Designing a minibinder against copper resistance protein C

The binder covers a patch of loops and short stretches of strand on copper resistance protein C from Pseudomonadota, where hydrophobic side chains lie beside charged groups and accessible backbone. Every structure and binding effect described here comes from computation rather than measurement.

Target sequence: MMTLAKHGITSLIVGGMLFSSQVLAHAHIDTANPADGANVSSPKTISLTFTESLELPFSGIELTNADGQAVPLGDSALRNKDMTLTAPVTKALTPGEYEIKWHALSTDGHKTDGDYHFNVTP

Starting binder, 75 residues: DPLSTGTPAERRARAREIARNMLESFEDFAERVRDRAEMRRTFERVRRTFQRLGQPEALRRARAAFERAMRANPQ

Co-folded model of the target and the binder:
């Protein structure tokens, strides 16, 4: 019954990866503005608050529009005891779906990254 | 504080992990940044961290990357 062994191995690998992500004390987004999946008017700032303090030179935010084109942001900065990574939105965003990609290095040396989407309403 | 708990061996291992990740990030940074003042500020931050962590090999590598970047981007 080789099929049963294969399904069991696959489940363990997936479970292990998810468990490892949740167990390790890595910098994770605690709050985001815009929030994941939010429908908002054009934001003035993207603001990501993490569970740990960050190293600014090694942390960043990238914004992409629905056509896959990079949307320029202003210079990143840290606030809130270096736990909040911000980037100004220098030009009003047109309505549509946007993707945020982020990467972070915490002061505890943990590297993390992620992405999410939000929508700008007319 | 990741260095305030654990056995001495565990603390050293954590310091090595922190240093490895920061060194990789700094080496990537040093290849991209052209602003000499930003490079100096960032290297000083990295240097202080590696000294605090007792990581002289990571510091030597970071310094080498810093010096290469400064030579490649003279005033």
């Amino acid at each position: 019954m080789m099929t049963l062994a294969k399904h069991g191995i696959t489940s363990l690998i997936v479970g292990g990866m998810l468990f490892s992500s949740q167990v390790l004390a890595h910098a994770h987004i605690d709050t985001a503005n815009p929030a994941d999946g939010a429908n908002v008017s054009s934001p003035k700032t993207i603001s990501l608050t993490f569970t740990e303090s960050l190293e600014l030179p090694f942390s960043g935010i990238e914004l992409t529009n629905a056509d896959g084109q990079a949307v320029p942001l202003g210079d990143s900065a840290l606030r809130n005891k270096d736990m909040t990574l911000t980037a100004p939105v220098t030009k009003a965003l047109t309505p549509g779906e946007y993707e945020i990609k982020w990467h972070a290095l915490s002061t505890d040396g943990h590297k993390t990254d992620g992405d999410y989407h939000f929508n700008v309403t007319p | 504080d990741p260095l305030s708990t654990g056995t001495p061996a565990e603390r050293r291992a954590r310091a090595r992990e922190i240093a490895r990740n920061m060194l990789e990030s700094f080496e990537d940074f040093a290849e991209r940044v052209r602003d000499r003042a930003e490079m100096r500020r960032t290297f000083e931050r990295v240097r202080r961290t590696f000294q605090r962590l007792g990581q002289p090999e990571a510091l030597r590598r970071a310094r080498a990357a810093f010096e290469r970047a400064m030579r490649a981007n003279p005033q």

The binder's first two helices gather around target Pro57, Phe58 and Leu105, form salt bridges with target Glu55 and Lys111, and reach target Asp108 and Gly109. All substitutions are in the binder. Each variant is made from, and compared with, the current lead, which is initially the starting design.

1. Binder Ile18 touches target Asp108 and Gly109, while Ser25, Phe29 and Val46 surround target Phe58. Do Ile18→His, Ser25→Trp, Phe29→His and Val46→Trp together help or hurt? Prediction: They hurt greatly. No reliable bound arrangement emerges. Two tryptophans may crowd Phe58, although no single substitution can be blamed.

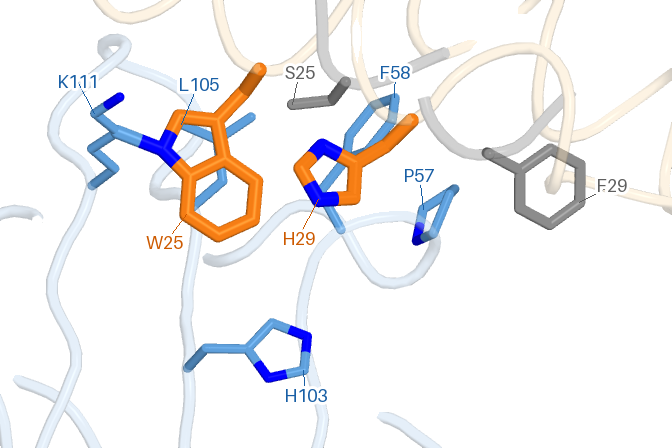
Ser25→Trp and Phe29→His near target Pro57, Phe58 and Leu105, with old side chains gray, new ones orange and target residues blue. These views use one predicted model apiece and draw its polar contacts as dashes; only those that persist from model to model count as bonds in the text.

2. Binder Val46, in helix 2, rests against target Phe58. Could Val46→Leu weaken the interaction? Prediction: Yes, it likely weakens it. Leucine still meets Phe58, while binder Met22 trades target Glu55 for Gly109. The longer side chain may fit less comfortably beside the ring.

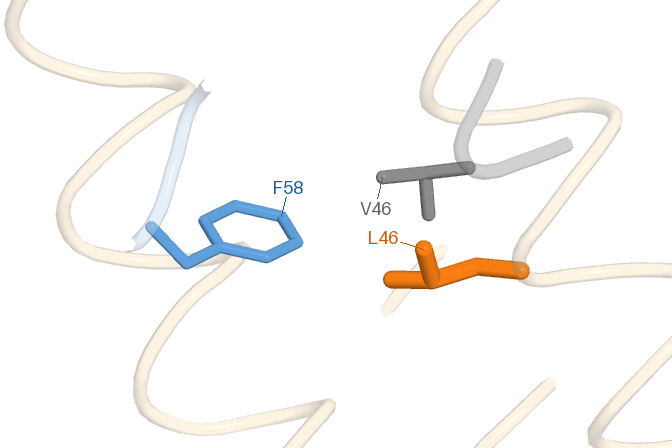
Val46→Leu beside target Phe58.

3. Binder Ile18, in helix 1, lies against target Asp108 and Gly109. Would Ile18→Asn help or hurt the interaction? Prediction: It would help greatly, and this variant becomes the current lead. Asparagine keeps both contacts and adds hydrogen bonds to the Asp108 backbone and target His110, probably suiting this polar spot better than a hydrocarbon does. The binder also shifts: its Pro2 moves to His110, Leu3 reaches Asp108 and Met22 reaches target Phe58, while Glu24 loses its salt bridge to target Lys111.

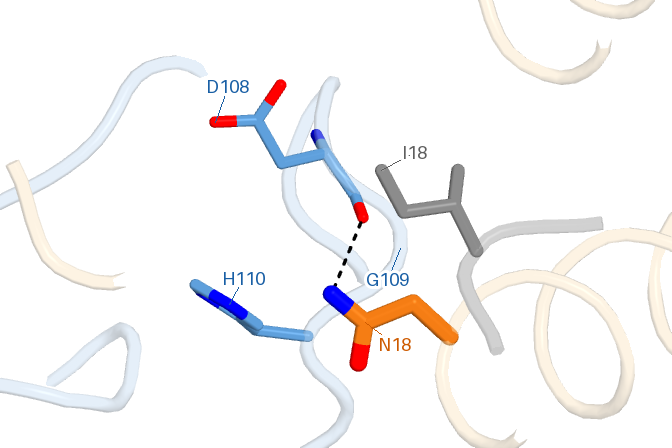
Ile18→Asn beside target Asp108, Gly109 and His110.

4. In the current lead, Pro2 touches target His110, Ser25 touches target Phe58, and Arg45 and Arg52 form salt bridges with target Glu55 and Asp108, respectively. How would Pro2→Phe, Ser25→Met, Arg45→Ala and Arg52→Glu change engagement? Prediction: They weaken it sharply. The binder can no longer be placed with confidence. Removing both arginines and putting a negative charge near Asp108 are plausible causes.

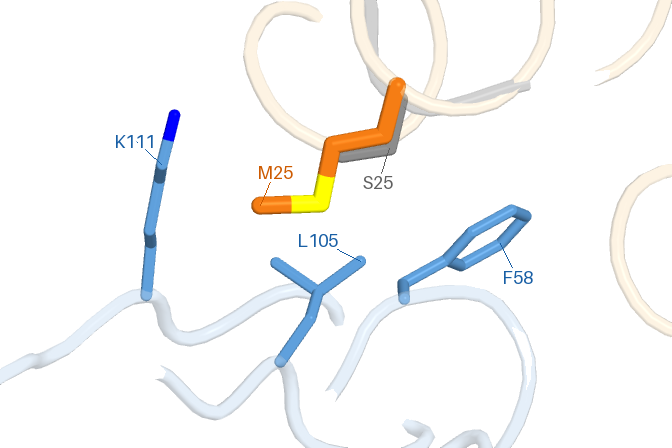
Ser25→Met, overlaid on the earlier design's pose, near target Phe58, Leu105 and Lys111.

5. Binder Met22, in helix 1, sits against target Phe58 and Leu105. Does Met22→Tyr compromise binding? Prediction: Yes, binding is compromised. Tyrosine hydrogen-bonds to target Glu55 and touches Leu105, Thr107 and Gly109, but not Phe58. Binder Pro2, Leu3 and Asn18 also lose packing contacts, which may outweigh the new bond in this setting.

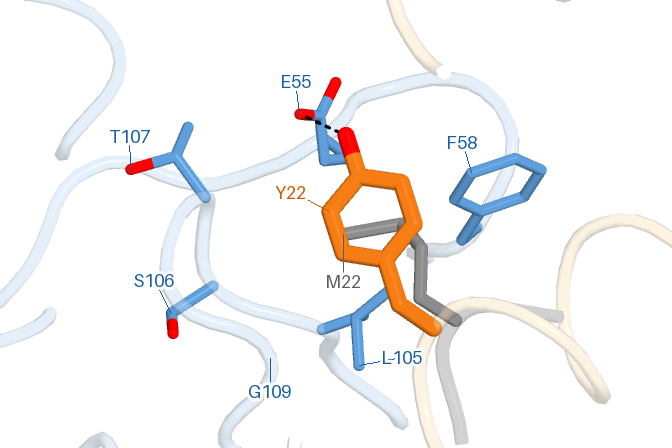
Met22→Tyr among target Glu55, Phe58, Leu105 and Thr107.

6. Binder Asn18 hydrogen-bonds to target Asp108 and His110, and Thr49 to the target Thr107 backbone; binder Glu57 and Ala65, in helix 3, make no lasting contact. Is binding lower or higher after Asn18→Ile, Thr49→Val, Glu57→Asp and Ala65→Val? Prediction: Much lower. Ile18 only rests on target Asp108 and Gly109, Val49 loses contact, and the binder shifts, giving up the Arg52 salt bridge. The missing polar interactions probably contribute.

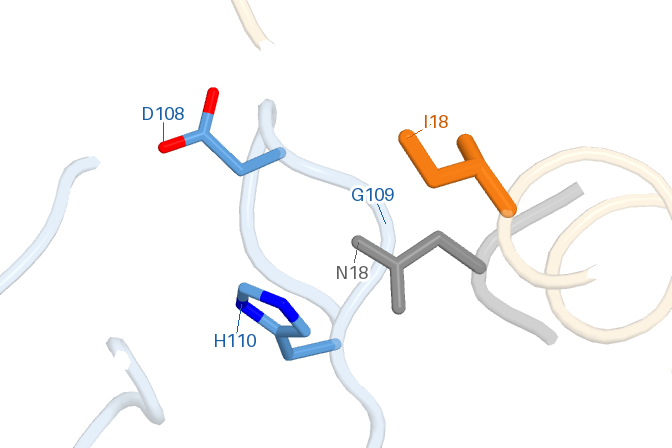
Asn18→Ile beside target Asp108, Gly109 and His110.

7. Binder Asp28, in helix 1, has no consistent partner on the target. Does Asp28→Glu help or hurt? Prediction: Neither. Glutamate keeps the charge and likewise stays off the interface, which probably explains the similar result. The substitution is not kept.

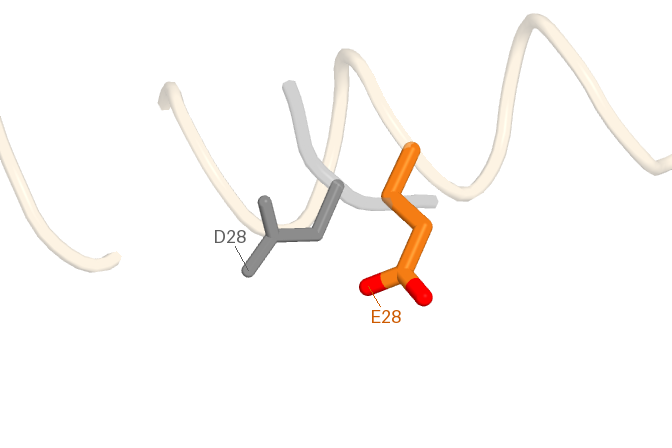
Asp28→Glu, with no target residue near enough to draw.

8. Binder Asn18 bonds to both the target Asp108 backbone and His110. Could Asn18→Thr weaken the interaction? Prediction: Yes, it likely weakens it greatly. Threonine keeps the backbone bond but loses His110, perhaps because it is shorter. Binder Pro2, Leu3 and Met22 also lose contacts, and the return of the Glu24 salt bridge apparently does not compensate.

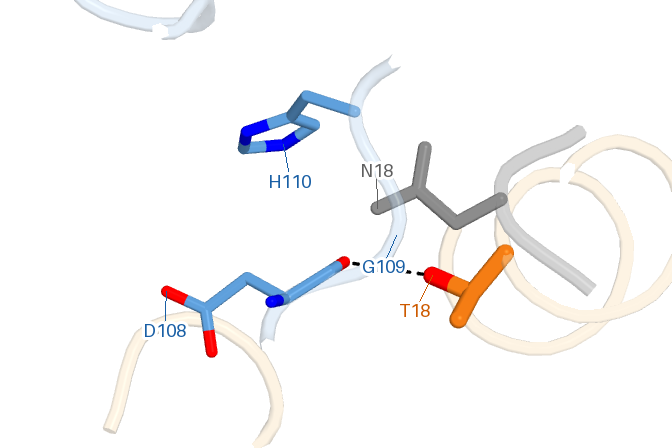
Asn18→Thr beside target Asp108, Gly109 and His110.

9. Alongside the Asn18 hydrogen bonds, binder Phe29 covers target Pro57 and Phe58, and Arg45 and Arg52 pair with target Glu55 and Asp108. Would Asn18→Leu, Phe29→Leu, Arg45→Lys and Arg52→Pro help or hurt? Prediction: They would hurt badly. The modelled complex is too uncertain to assign contacts. Leucine cannot replace the Asn18 bonds and proline may disrupt helix 2, so either could contribute.

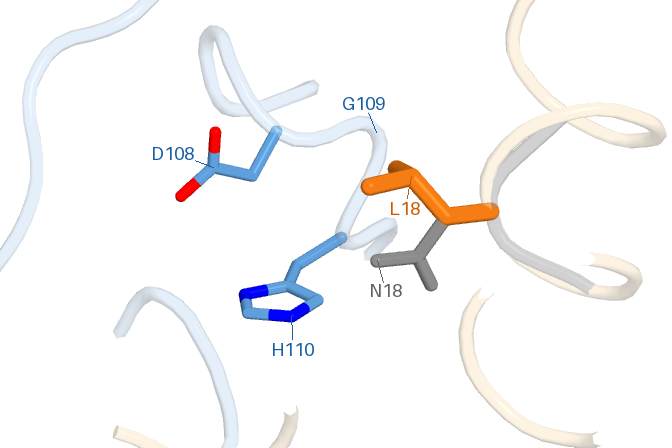
Asn18→Leu, overlaid on the earlier design's pose, near target Asp108, Gly109 and His110.

10. Binder Asn18 bonds to target Asp108 and His110, Met22 touches target Phe58 and Leu105, Phe29 covers target Pro57 and Phe58, and Glu38 makes no lasting contact. How would Asn18→Thr, Met22→Tyr, Phe29→Tyr and Glu38→Ala change engagement? Prediction: They strengthen it, and all four pass into the current lead. Thr18 touches target Gly109, Tyr29 retains the old ring's contacts, and Ala38 stays off the target. Tyr22 hydrogen-bonds to target Glu55 while meeting Phe58, Leu105 and Gly109. Binder Glu24 regains target Lys111, although Pro2, Thr49 and Arg52 lose interactions. Since Thr18 and Tyr22 were each unfavorable alone, context appears to matter. Tyr22 now reaching Phe58 may help, but the gain belongs to the combination.

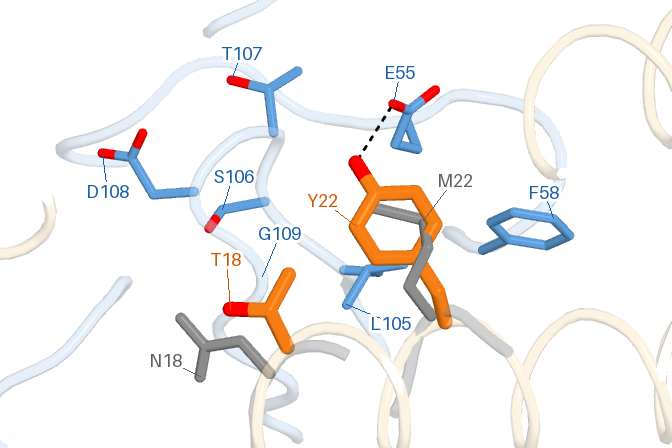
Met22→Tyr and Asn18→Thr near target Glu55, Phe58, Leu105 and Gly109.

11. Binder Thr18 touches target Gly109, Tyr22 spans target Glu55 and Phe58, Tyr29 covers target Pro57 and Phe58, and Glu31 has no regular partner. Do Thr18→Ile, Tyr22→Arg, Tyr29→Phe and Glu31→Arg compromise binding? Prediction: Yes, severely. Arg22 forms a salt bridge with Glu55 and bonds to the target Thr107 backbone, but misses Phe58. Ile18 only grazes the target, and Phe29 keeps the ring contacts. Added polar bonds may be a poor exchange for the lost packing.

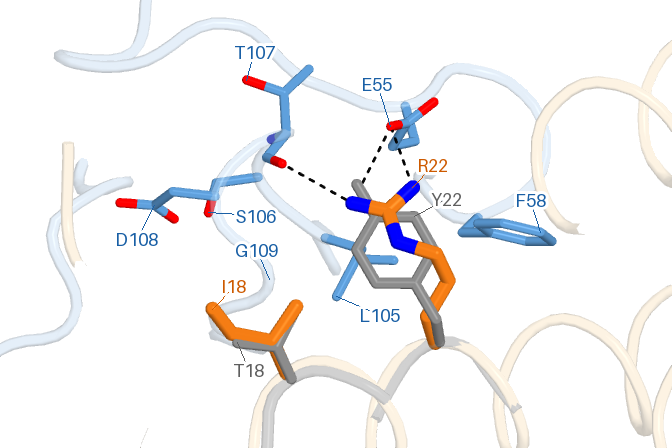
Tyr22→Arg and Thr18→Ile near target Glu55, Phe58, Thr107 and Gly109, with the old binder overlaid on the new pose.

12. Binder Tyr22, Ser25 and Phe26 all meet target Phe58, while loop residue Leu3 now has no lasting contact. Is binding lower or higher after Leu3→Lys, Tyr22→Phe, Ser25→Val and Phe26→Tyr? Prediction: Far lower. No dependable placement is found. Possible causes include removing the hydroxyl that bonds to target Glu55 and crowding Phe58.

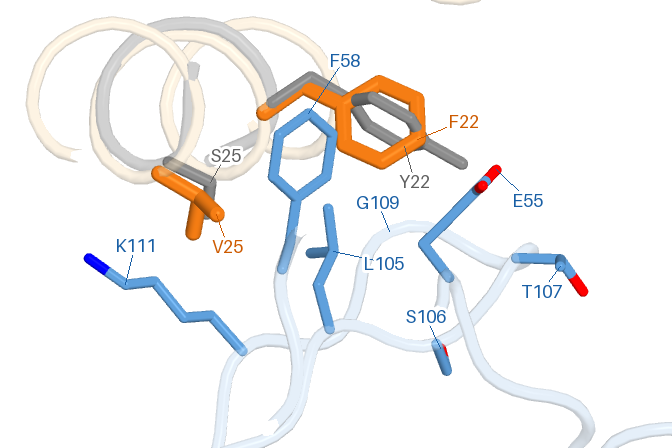
Tyr22→Phe and Ser25→Val, overlaid on the earlier design's pose, near target Glu55, Phe58 and Leu105.

13. Binder Thr18 meets target Gly109, Tyr22 bonds to target Glu55, and Tyr29 covers target Pro57 and Phe58; binder Gly54 lies in a loop off the interface. Do Thr18→Ile, Tyr22→Met, Tyr29→Phe and Gly54→Arg help or hurt? Prediction: They hurt greatly. Ile18 touches target Asp108 and Gly109, but Met22 and Phe29 reach only Phe58. Returning helix 1 to its starting sequence seems to thin the interface.

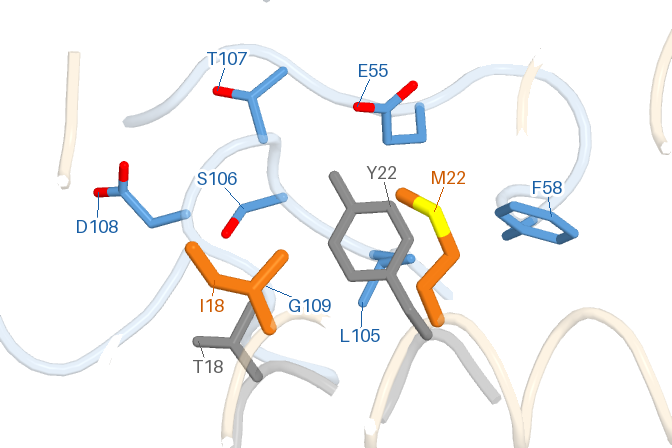
Tyr22→Met and Thr18→Ile near target Glu55, Phe58, Asp108 and Gly109.

14. Binder Leu3, in the opening loop, has no persistent hold on the target. Could Leu3→Pro weaken the interaction? Prediction: Unlikely; it should stay similar. Proline finds no partner either, so there is probably little to gain or lose. The current lead keeps Leu3.

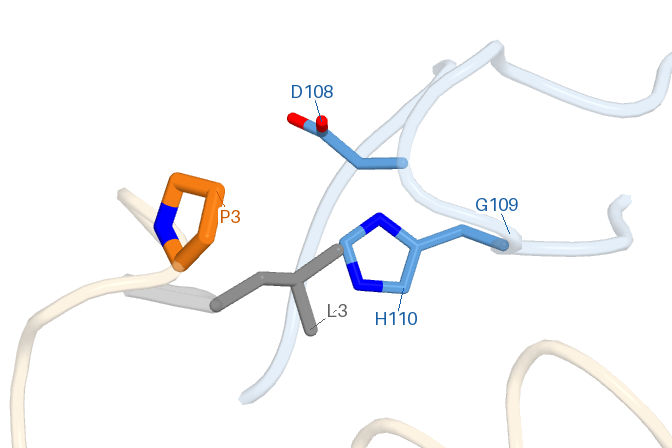
Leu3→Pro with target Asp108, Gly109 and His110.

15. Binder Asp1 grazes target Asp108, Tyr22 and Phe26 meet target Phe58, and Tyr22 and Arg45 both engage target Glu55. Would Asp1→Pro, Tyr22→Gln, Phe26→Ala and Arg45→Lys help or hurt? Prediction: They would hurt severely. The binder's position becomes uncertain. Stripping two aromatic rings from around Phe58 is a plausible reason, though their effect is not isolated.

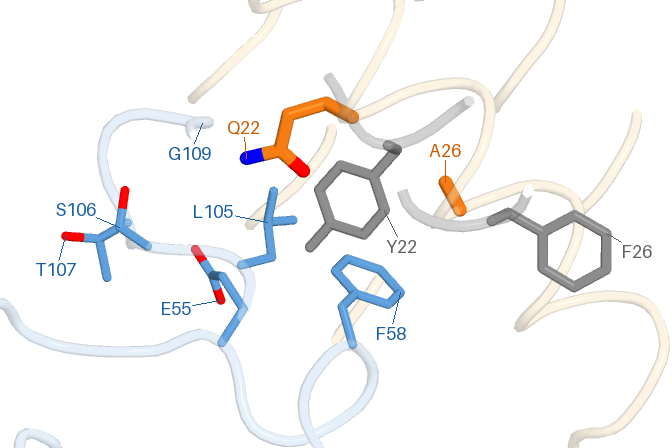
Tyr22→Gln and Phe26→Ala near target Glu55, Phe58 and Leu105.

16. Binder Asn21, in helix 1, hydrogen-bonds to the target Gly109 backbone and leans on Lys111. How would Asn21→Gln change engagement? Prediction: It weakens engagement sharply. Glutamine keeps Lys111 but loses the bond, while binder Tyr22 leaves target Phe58 and bonds to the Thr107 backbone. One extra methylene probably puts the amide out of register.

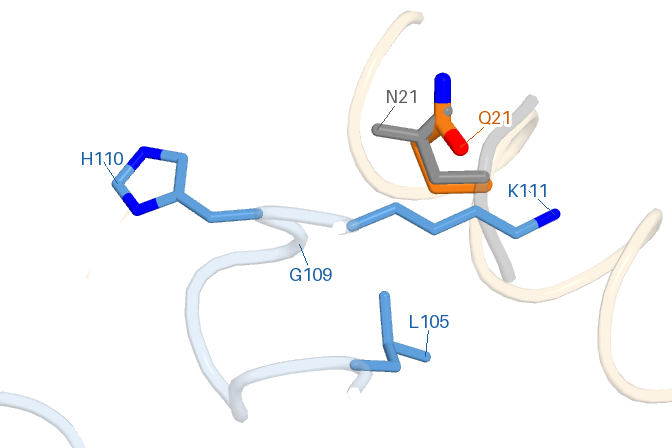
Asn21→Gln near target Gly109, His110 and Lys111.

17. Binder Arg63, in helix 3, makes no sustained target contact. Does Arg63→Glu compromise binding? Prediction: No, binding is essentially intact. Glutamate also stays off the interface, which likely makes the charge reversal tolerable. The current lead is unchanged.

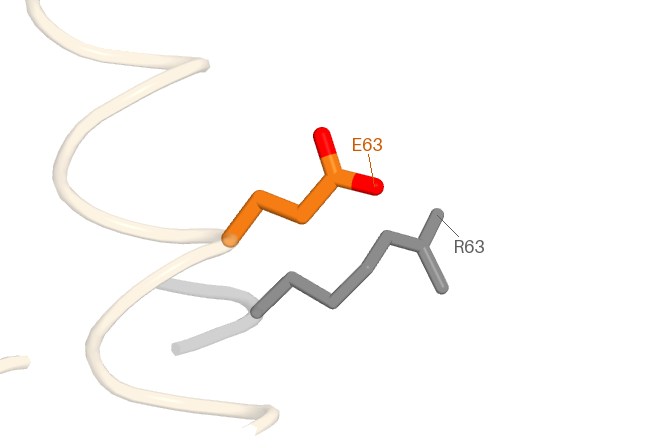
Arg63→Glu, with no target residue near enough to draw.

18. Binder Asp1 only brushes target Asp108. Is binding lower or higher after Asp1→Ser? Prediction: Neither; essentially the same. Serine's contact is just as marginal, suggesting that this terminal residue contributes little. Binder Tyr22 gains a bond to the target Thr107 backbone without evident benefit, and the substitution is not kept.

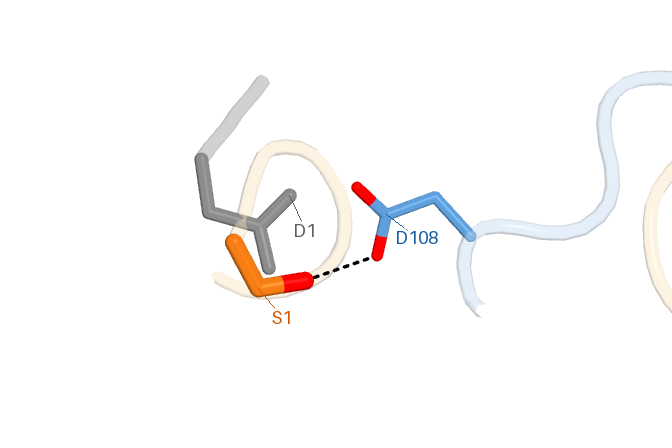
Asp1→Ser beside target Asp108.

19. Binder Leu3 lacks a regular partner, Asn21 bonds to target Gly109, Tyr29 covers target Pro57 and Phe58, and Arg45 pairs with target Glu55. Do Leu3→Tyr, Asn21→Thr, Tyr29→Met and Arg45→Tyr help or hurt? Prediction: They hurt greatly. Tyr3 bonds to the target Thr107 backbone, Thr21 preserves the Gly109 bond, and Tyr45 hydrogen-bonds to Glu55. However, the salt bridge is gone, Met29 misses Pro57, and binder Thr18 and Tyr22 lose Gly109 and Phe58, respectively. These losses may outweigh the additions.

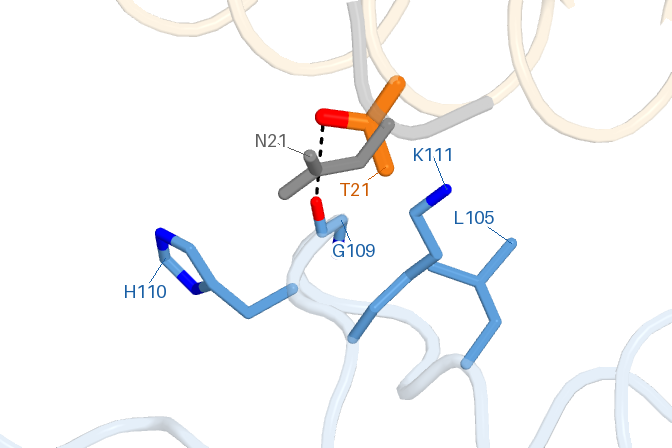
Asn21→Thr near target Gly109, His110 and Lys111.

The best design overall is variant 10, which differs from the start by Ile18→Thr, Met22→Tyr, Phe29→Tyr and Glu38→Ala. It is predicted to bind far better than the starting design, with a confidently modelled interface.

Final binder: DPLSTGTPAERRARARETARNYLESFEDYAERVRDRAAMRRTFERVRRTFQRLGQPEALRRARAAFERAMRANPQ

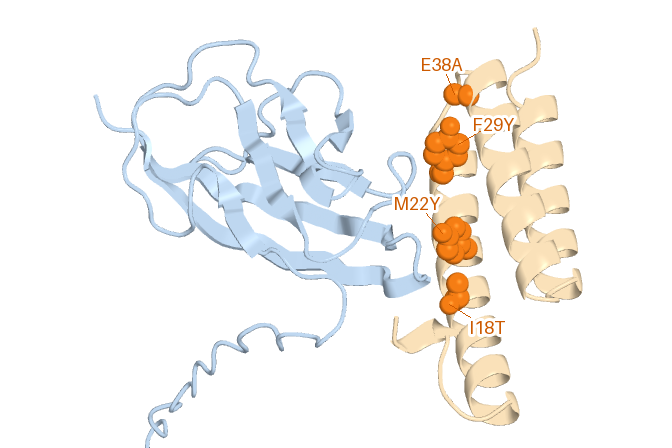
The whole final complex, with the target pale blue, the binder pale orange and side chains that differ from the start shown as orange spheres.

The predictions favor a close-fitting cradle for target Phe58 and neighboring Pro57: aromatic rings at binder positions 22, 26 and 29, with compact Ser25, Thr42 and Val46. Around it, they favor well-placed polar groups. Binder Asn21 bonds to the target Gly109 backbone, Tyr22 and Arg45 engage target Glu55, and Glu24 pairs with target Lys111. Position 18 depends on its surroundings: asparagine is favored alongside Met22, whereas Thr18 and Tyr22 come out ahead only in the combination that includes Tyr29 and Ala38.

The predictions argue against lengthening binder Asn21 or Val46 and, less directly because the substitutions came in groups, against stripping the aromatic rings, enlarging Ser25 or replacing Arg45. The single substitutions at binder positions 1, 3, 28 and 63 make little computed difference. An extra hydrogen bond is not expected to help when it costs packing around target Phe58.